An exposed valine sits midway along one helix of bacterial tRNA-specific adenosine deaminase, a greasy spot next to an arginine and one turn from an aspartate. This enzyme, which converts adenosine to inosine in tRNA, is the target for a 77-residue minibinder. All structures and outcomes here come from computation, not from experiment.

Target sequence: MKIQGVRVPVQTEDEYFMRQALDLARVAGAAGEVPVGAVMVRESRIVGCGHNCPVTTVDPTAHAEIRALRDAASRVGNYRLPGCTLYVTLEPCVMCIGAMFHARITRLVYAANDPKTGVCGSLLDLPADTRLNHHLMVSQGVLADEAGTLLKQFFIAKRGIKERNTS

Starting binder: MSPLERAWAEHAEEPLDDRARELLDEGLEIFRRKGPSVDGFMEARAKLAARGLDDETIHLVFSGLMDEVQAEREAAQ

Folding the sequences together gives this model.
Amino acid sequence: MKIQGVRVPVQTEDEYFMRQALDLARVAGAAGEVPVGAVMVRESRIVGCGHNCPVTTVDPTAHAEIRALRDAASRVGNYRLPGCTLYVTLEPCVMCIGAMFHARITRLVYAANDPKTGVCGSLLDLPADTRLNHHLMVSQGVLADEAGTLLKQFFIAKRGIKERNTS
Amino acid sequence: MSPLERAWAEHAEEPLDDRARELLDEGLEIFRRKGPSVDGFMEARAKLAARGLDDETIHLVFSGLMDEVQAEREAAQ
Repeated sequence: MKIQGVRVPVQTEDEYFMRQALDLARVAGAAGEVPVGAVMVRESRIVGCGHNCPVTTVDPTAHAEIRALRDAASRVGNYRLPGCTLYVTLEPCVMCIGAMFHARITRLVYAANDPKTGVCGSLLDLPADTRLNHHLMVSQGVLADEAGTLLKQFFIAKRGIKERNTS
Repeated sequence: MSPLERAWAEHAEEPLDDRARELLDEGLEIFRRKGPSVDGFMEARAKLAARGLDDETIHLVFSGLMDEVQAEREAAQ
């Protein structure tokens, strides 16, 4: 009997790890970056962390997911990360989903949807494409309201700064 | 009142005391040295956890810390 789809139920510990990803999102916000955070977990331990930083690092690939994948690969000593779950506060874009496929991570958990660039059910659903995804399972919506509020507050604050500077 | 003091007053059952203020000052010093970074995050969380705070309280303290770090960086611009 095969399980339909790539979606799996939220697990008890998912909220715990998503809160740590949210803390990293706040680190990004404090640095002036769009507040997205990510943690990589294996065997109930964090093995990698990252936050969004493309402006600060002048690197268009410096998304939270890419940074967390690189950190985990460095700590583990392997660019393949089987048995790992990635927690990220915003639905991944096409670049980040592609990186996850290459890293062979087992599971993705994300919080808020991204209607503009998300490819895990918004613009596209790349995890559902079995030609691309062989093993990655997905859970969504963990702390989605908190993650969405953080993003909204960040963009409201940026609008206020921009309005004061347009004299 | 700082964002941490406000968050503490809204969610904690106890008033912000000298030990809680010490945690805030330690966290701010970490982020002043390391900036808002993964290294700062890891050090600050480790120190808060070592003080025996539960995860909900750690998240609350961390939210206030980041608001204060952001305010300090904006004031320095």

The valine is target V27, and the binder surrounds it with P36 from a loop and F62 and M66 from helix 4. Binder V38 and F41, in helix 3, lie against target G50 and D23/L24, respectively. Binder R45 and H59 make polar contacts with target D23, while binder S63 hydrogen-bonds to target R26. Each trial changes the running best, initially this design.

## Trial 1: S37->E and E74->D

With S37->E and E74->D, the modelled complex seems far more loosely bound. Binder S37, in the loop, only grazes target V27 and H51, and binder E74, in helix 4, has no lasting contact. The variant cannot be placed reliably on the target. Glutamate may crowd the loop, but the two changes cannot be separated.

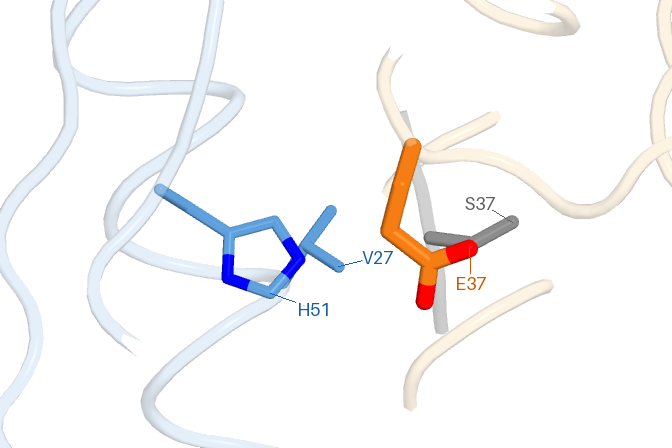
S37->E beside target V27 and H51, with the old side chain in gray, the new one in orange and target residues in blue. Only one of the repeated predictions is pictured each time, with dashes for its possible hydrogen bonds; a bond that most other predictions lack is treated as absent in the text.

## Trial 2: P36->I and M42->V

When you put P36->I and M42->V into the binder, predicted affinity falls sharply. Binder P36 rests against target V27, A30 and A31, while binder M42, in helix 3, brushes target R75. No dependable bound structure emerges. Proline's compact ring may both suit that shallow patch and hold the loop in shape, though M42->V could also be responsible.

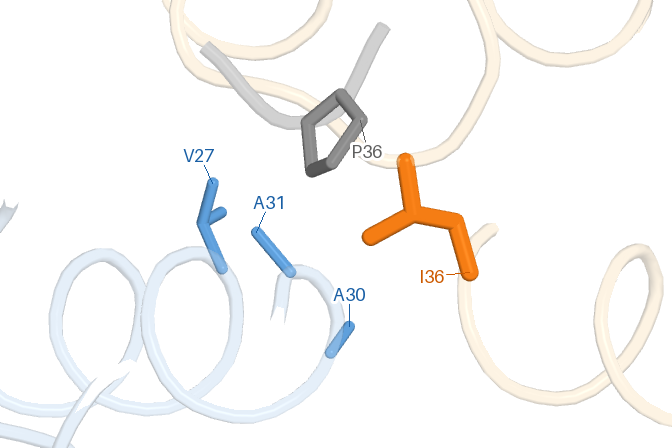
P36->I with target V27, A30 and A31.

## Trial 3: E22->A and G27->L

The E22->A, G27->L variant is set against the running best, and its predicted binding is far superior. Both positions are in binder helix 2, and neither keeps contact with the target before or after, so contacts do not explain the gain. Alanine and leucine favor helices, and replacing a flexible glycine might steady the fold. Both changes are carried forward, with neither earning sole credit.

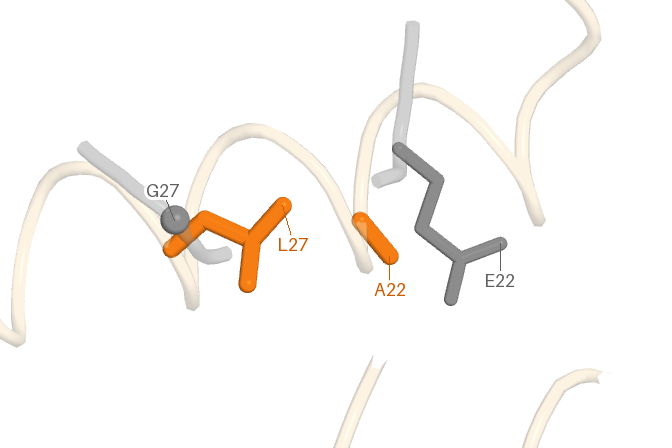
E22->A and G27->L, with no target residue close enough to draw.

## Trial 4: M66->Y

With M66->Y, the computed complex seems much more loosely bound. Binder M66 lies across target R26 and V27, and with tyrosine the binder's placement becomes uncertain. Methionine's slender chain can bend along an arginine's hydrocarbon stem and a neighboring valine, which a rigid ring probably cannot mimic.

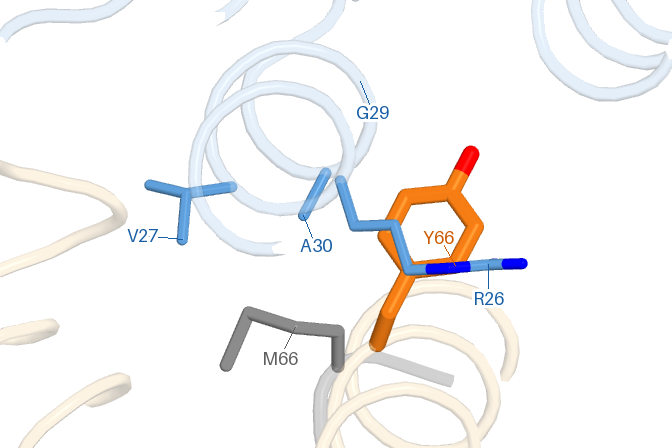
M66->Y with target R26, V27, G29 and A30.

## Trial 5: M66->T

When you put M66->T into the binder, expected affinity drops steeply. Methionine's contacts with target R26 and V27 again give way to an unreliable model. Threonine is short, polar and branched near the backbone, so it may lack the reach for this surface.

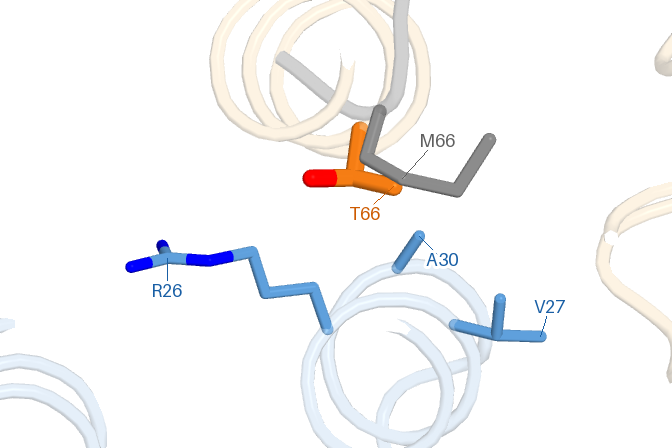
M66->T with target R26, V27 and A30.

## Trial 6: V38->G and F41->L

Against the running best, the V38->G, F41->L variant has far inferior predicted binding. In the running best, binder V38 sits against target C49, and binder F41 covers target D23 and L24. The variant finds no convincing position. Both changes remove hydrophobic bulk from helix 3, and either could be to blame.

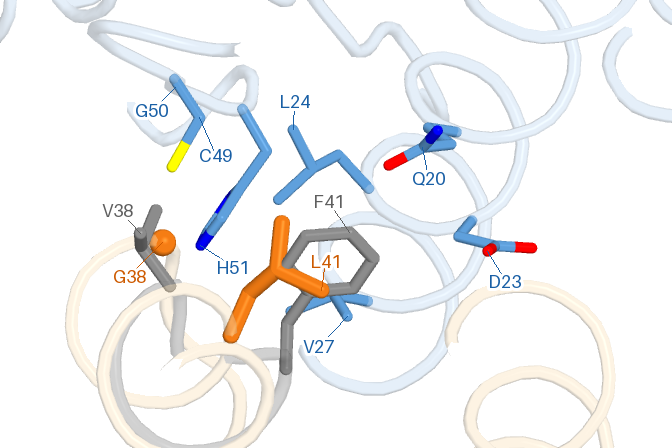
F41->L and V38->G with target Q20, D23, L24, V27, C49, G50 and H51.

## Trial 7: D39->E

With D39->E, the modelled complex seems more tightly bound. Neither side chain at this helix 3 position holds a contact with the target, but binder H59 now nestles against target E146. The effect looks indirect: glutamate keeps the charge and generally suits a helix better, perhaps adjusting how the binder sits. D39->E joins the running best.

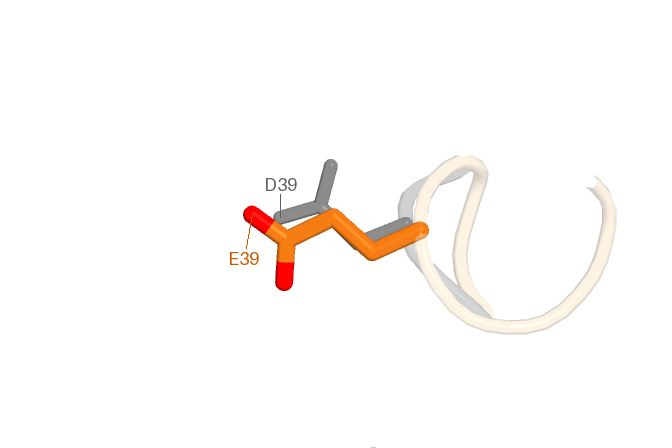
D39->E, with no target residue near enough to draw.

## Trial 8: M66->D

When you put M66->D into the binder, predicted affinity falls a long way. Aspartate could in principle pair with target R26, yet no trustworthy complex forms. A short, charged group is probably a poor substitute for methionine's nonpolar cover over target R26 and V27.

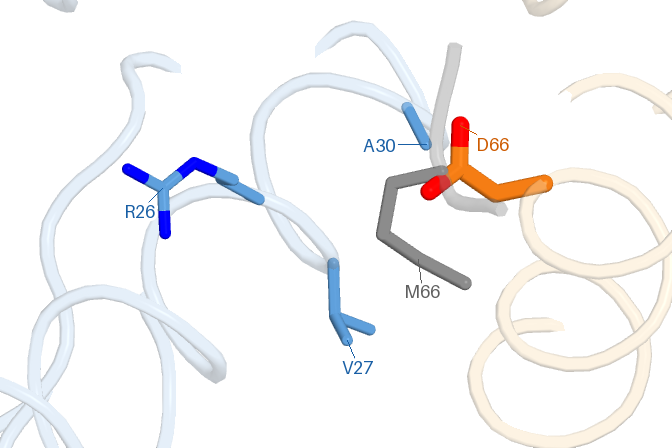
M66->D with target R26, V27 and A30.

## Trial 9: S37->G

The S37->G variant's computed binding is far inferior to that of the running best. Glycine skims target V27 and H51 just as serine does, while binder H59 loses its packing against target E146. The local contacts do not account for so large a loss. Glycine may leave the loop too flexible.

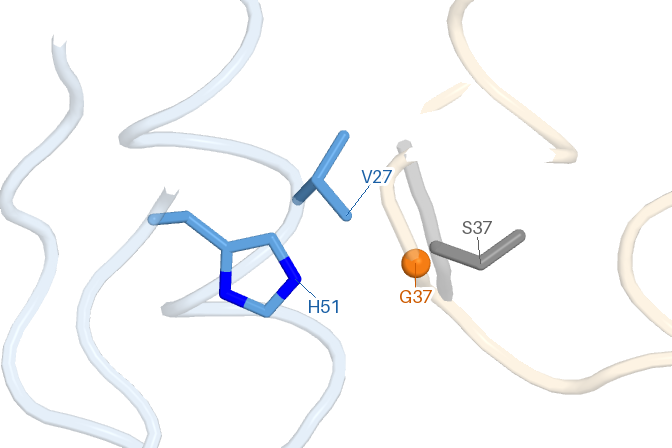
S37->G with target V27 and H51.

## Trial 10: E56->A and F62->L

With E56->A and F62->L, the predicted complex seems far more loosely bound. Both lie in binder helix 4, where E56 is at the fringe of target R19 and F62 presses on target D23 and V27. The variant has no well-defined placement. Losing the broad aromatic face is a plausible cause, but so is losing a negative charge near an arginine.

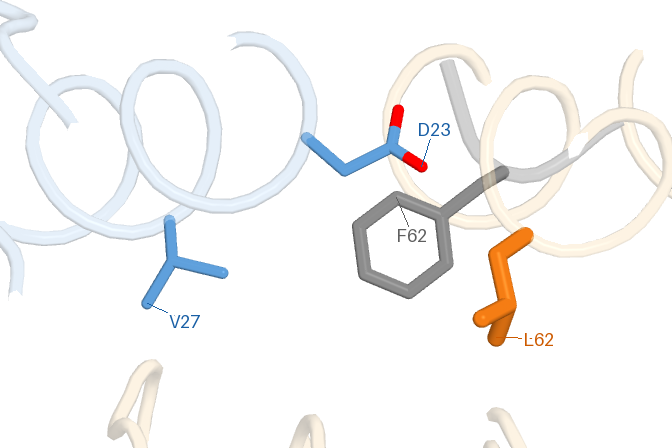
F62->L with target D23 and V27.

## Trial 11: S63->H

When you put S63->H into the binder, predicted affinity roughly holds. Like serine, histidine leans on target R26 and hydrogen-bonds to it, and it adds a hydrogen bond to target E146. That bond brings no clear benefit, perhaps because it merely replaces bonds to water. The running best keeps serine.

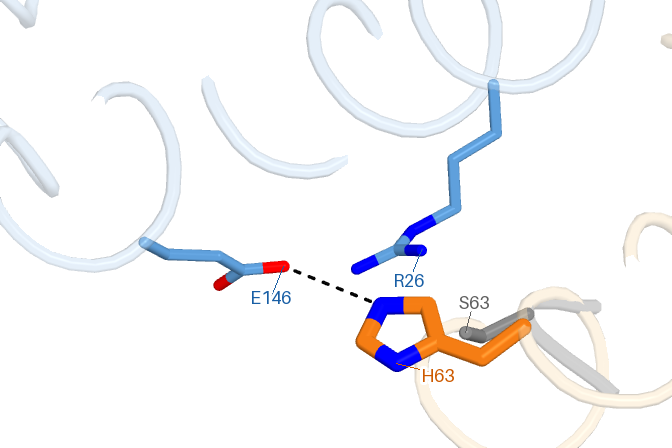
S63->H with target R26 and E146.

## Trial 12: V38->A

Set against the running best, the V38->A variant shows far inferior modelled binding. Valine fits against target C49, whereas alanine only just reaches target L24, C49 and H51. Binder M42 now meets target C49, and binder R45 hydrogen-bonds to target Q20. However, binder D55 loses its salt bridge to target R19, and binder H59 and S63 lose packing against target E146 and R26, respectively. An underfilled site may let the whole binder shift.

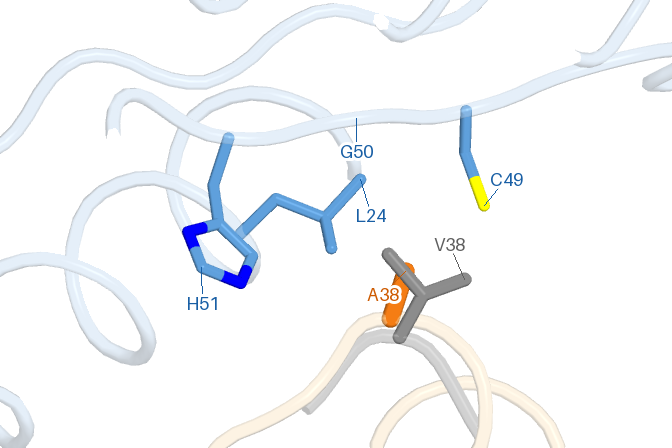
V38->A with target L24, C49, G50 and H51.

## Trial 13: V38->P and R73->Y

With V38->P and R73->Y, the computed complex seems much more loosely bound. Binder P38 contacts target H51 instead of C49. In binder helix 4, Y73 lies against target A30 and A31, which arginine only brushed, and hydrogen-bonds to the A31 backbone. As in trial 12, binder M42 and R45 gain contacts while binder H59 loses its packing with target E146. Proline may misfit valine's site, but tyrosine's own effect is unknown.

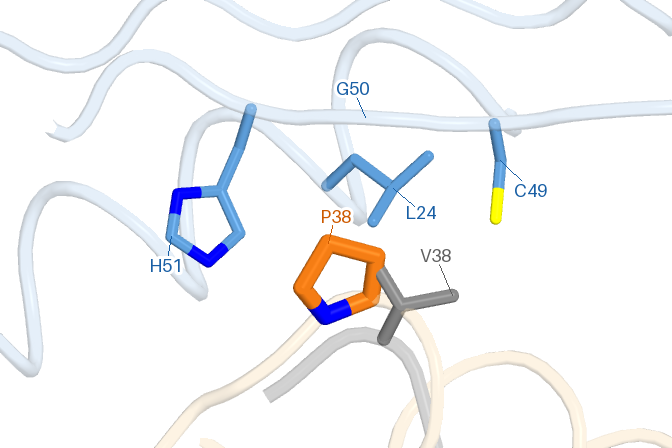
V38->P with target L24, C49, G50 and H51.

## Trial 14: S63->N

When you put S63->N into the binder, expected affinity falls. Asparagine keeps serine's packing and hydrogen bond with target R26. Binder D67 gains a salt bridge to that arginine, and binder V38 meets target G50. Yet binder H59 loses its hydrogen bond to target E146, binder D55 its salt bridge to target R19, and binder F41 its contact with target Q20. Since the larger histidine is tolerated, these rearrangements are a likelier cause than size.

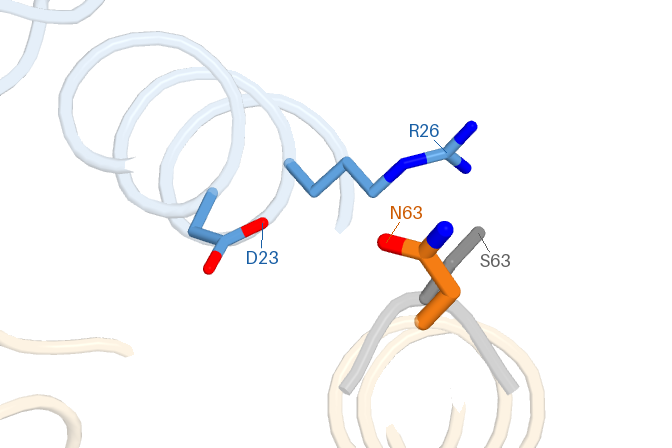
S63->N with target D23 and R26.

## Trial 15: V38->Y

The V38->Y variant is compared with the running best, and its predicted binding is far inferior. Where valine tucks against target C49, tyrosine leaves the binder without a credible position. Together with the alanine result, this suggests a snug site that tolerates neither a much larger nor a smaller side chain.

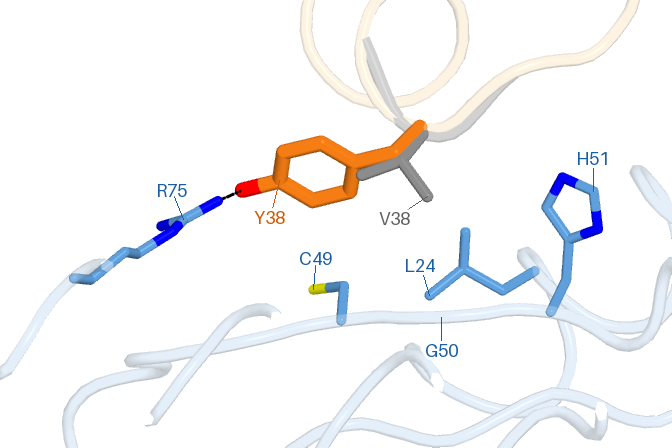
V38->Y with target L24, C49, G50, H51 and R75.

## Trial 16: S37->P

With S37->P, the modelled complex seems far more loosely bound. Proline makes fuller contact than serine with target V27 and H51, and binder R45 gains a hydrogen bond to target Q20. But binder P36 comes away from target V27, A30 and A31. As with glycine, a change in the loop's backbone preferences may be the problem.

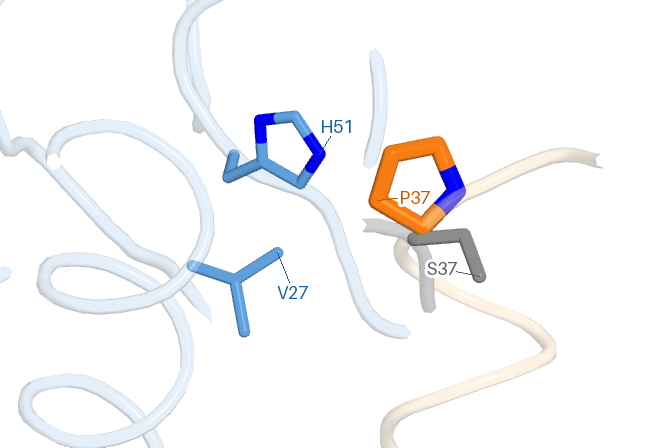
S37->P with target V27 and H51.

## Trial 17: M42->F and M66->I

When you put M42->F and M66->I into the binder, predicted affinity plunges. Binder M42 is in slight contact with target R75 and binder M66 spans target R26 and V27, but the variant cannot be positioned with confidence. Isoleucine is nonpolar yet lacks methionine's reach and flexibility, though the bulky phenylalanine could also contribute.

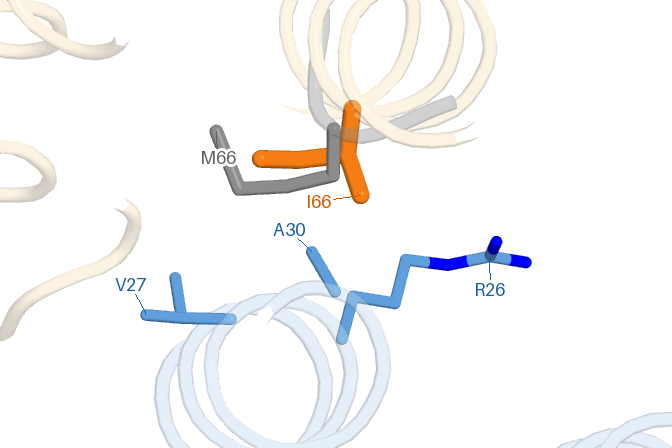
M66->I with target R26, V27 and A30.

## What the target wants

The overall best is the trial 7 design, carrying E22->A, G27->L and D39->E. Its interface is confidently modelled, and its predicted binding is far better than the starting design's.

Final binder: MSPLERAWAEHAEEPLDDRARALLDELLEIFRRKGPSVEGFMEARAKLAARGLDDETIHLVFSGLMDEVQAEREAAQ

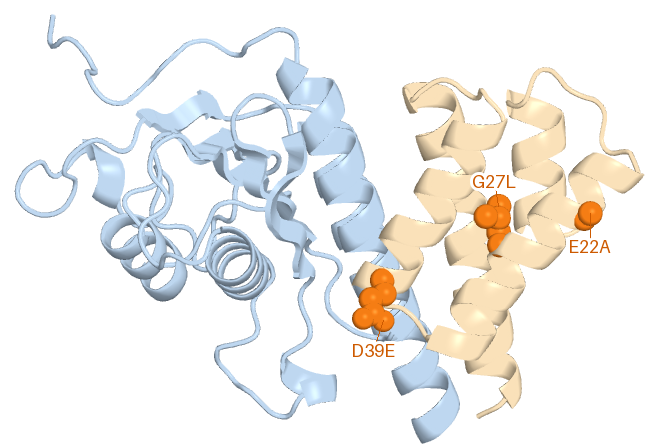
The final complex, with the target in pale blue, the binder in pale orange and side chains that differ from the start as orange spheres.

The predictions favor a closely fitted nonpolar center. At binder position 66, that means a long, flexible methionine over target R26 and V27, and at 38, a compact valine against target C49. They also favor keeping binder P36 over target V27, A30 and A31, with serine beside it at 37. Binder F41 and F62 supply aromatic cover for target L24 and V27, although they and P36 were only changed in pairs with other positions.

Around that center, the models pair binder R45 with target D23, binder D55 with target R19, and binder H59 with target D23 and E146, though none was varied. Binder position 63 accepts serine or histidine beside target R26.

The predictions argue against tyrosine or short polar residues at binder position 66, resizing 38, glycine or proline at 37, and asparagine at 63. Extra contacts alone are no guarantee, and the predicted gains here come from helix-friendly changes that make no steady contact with the target.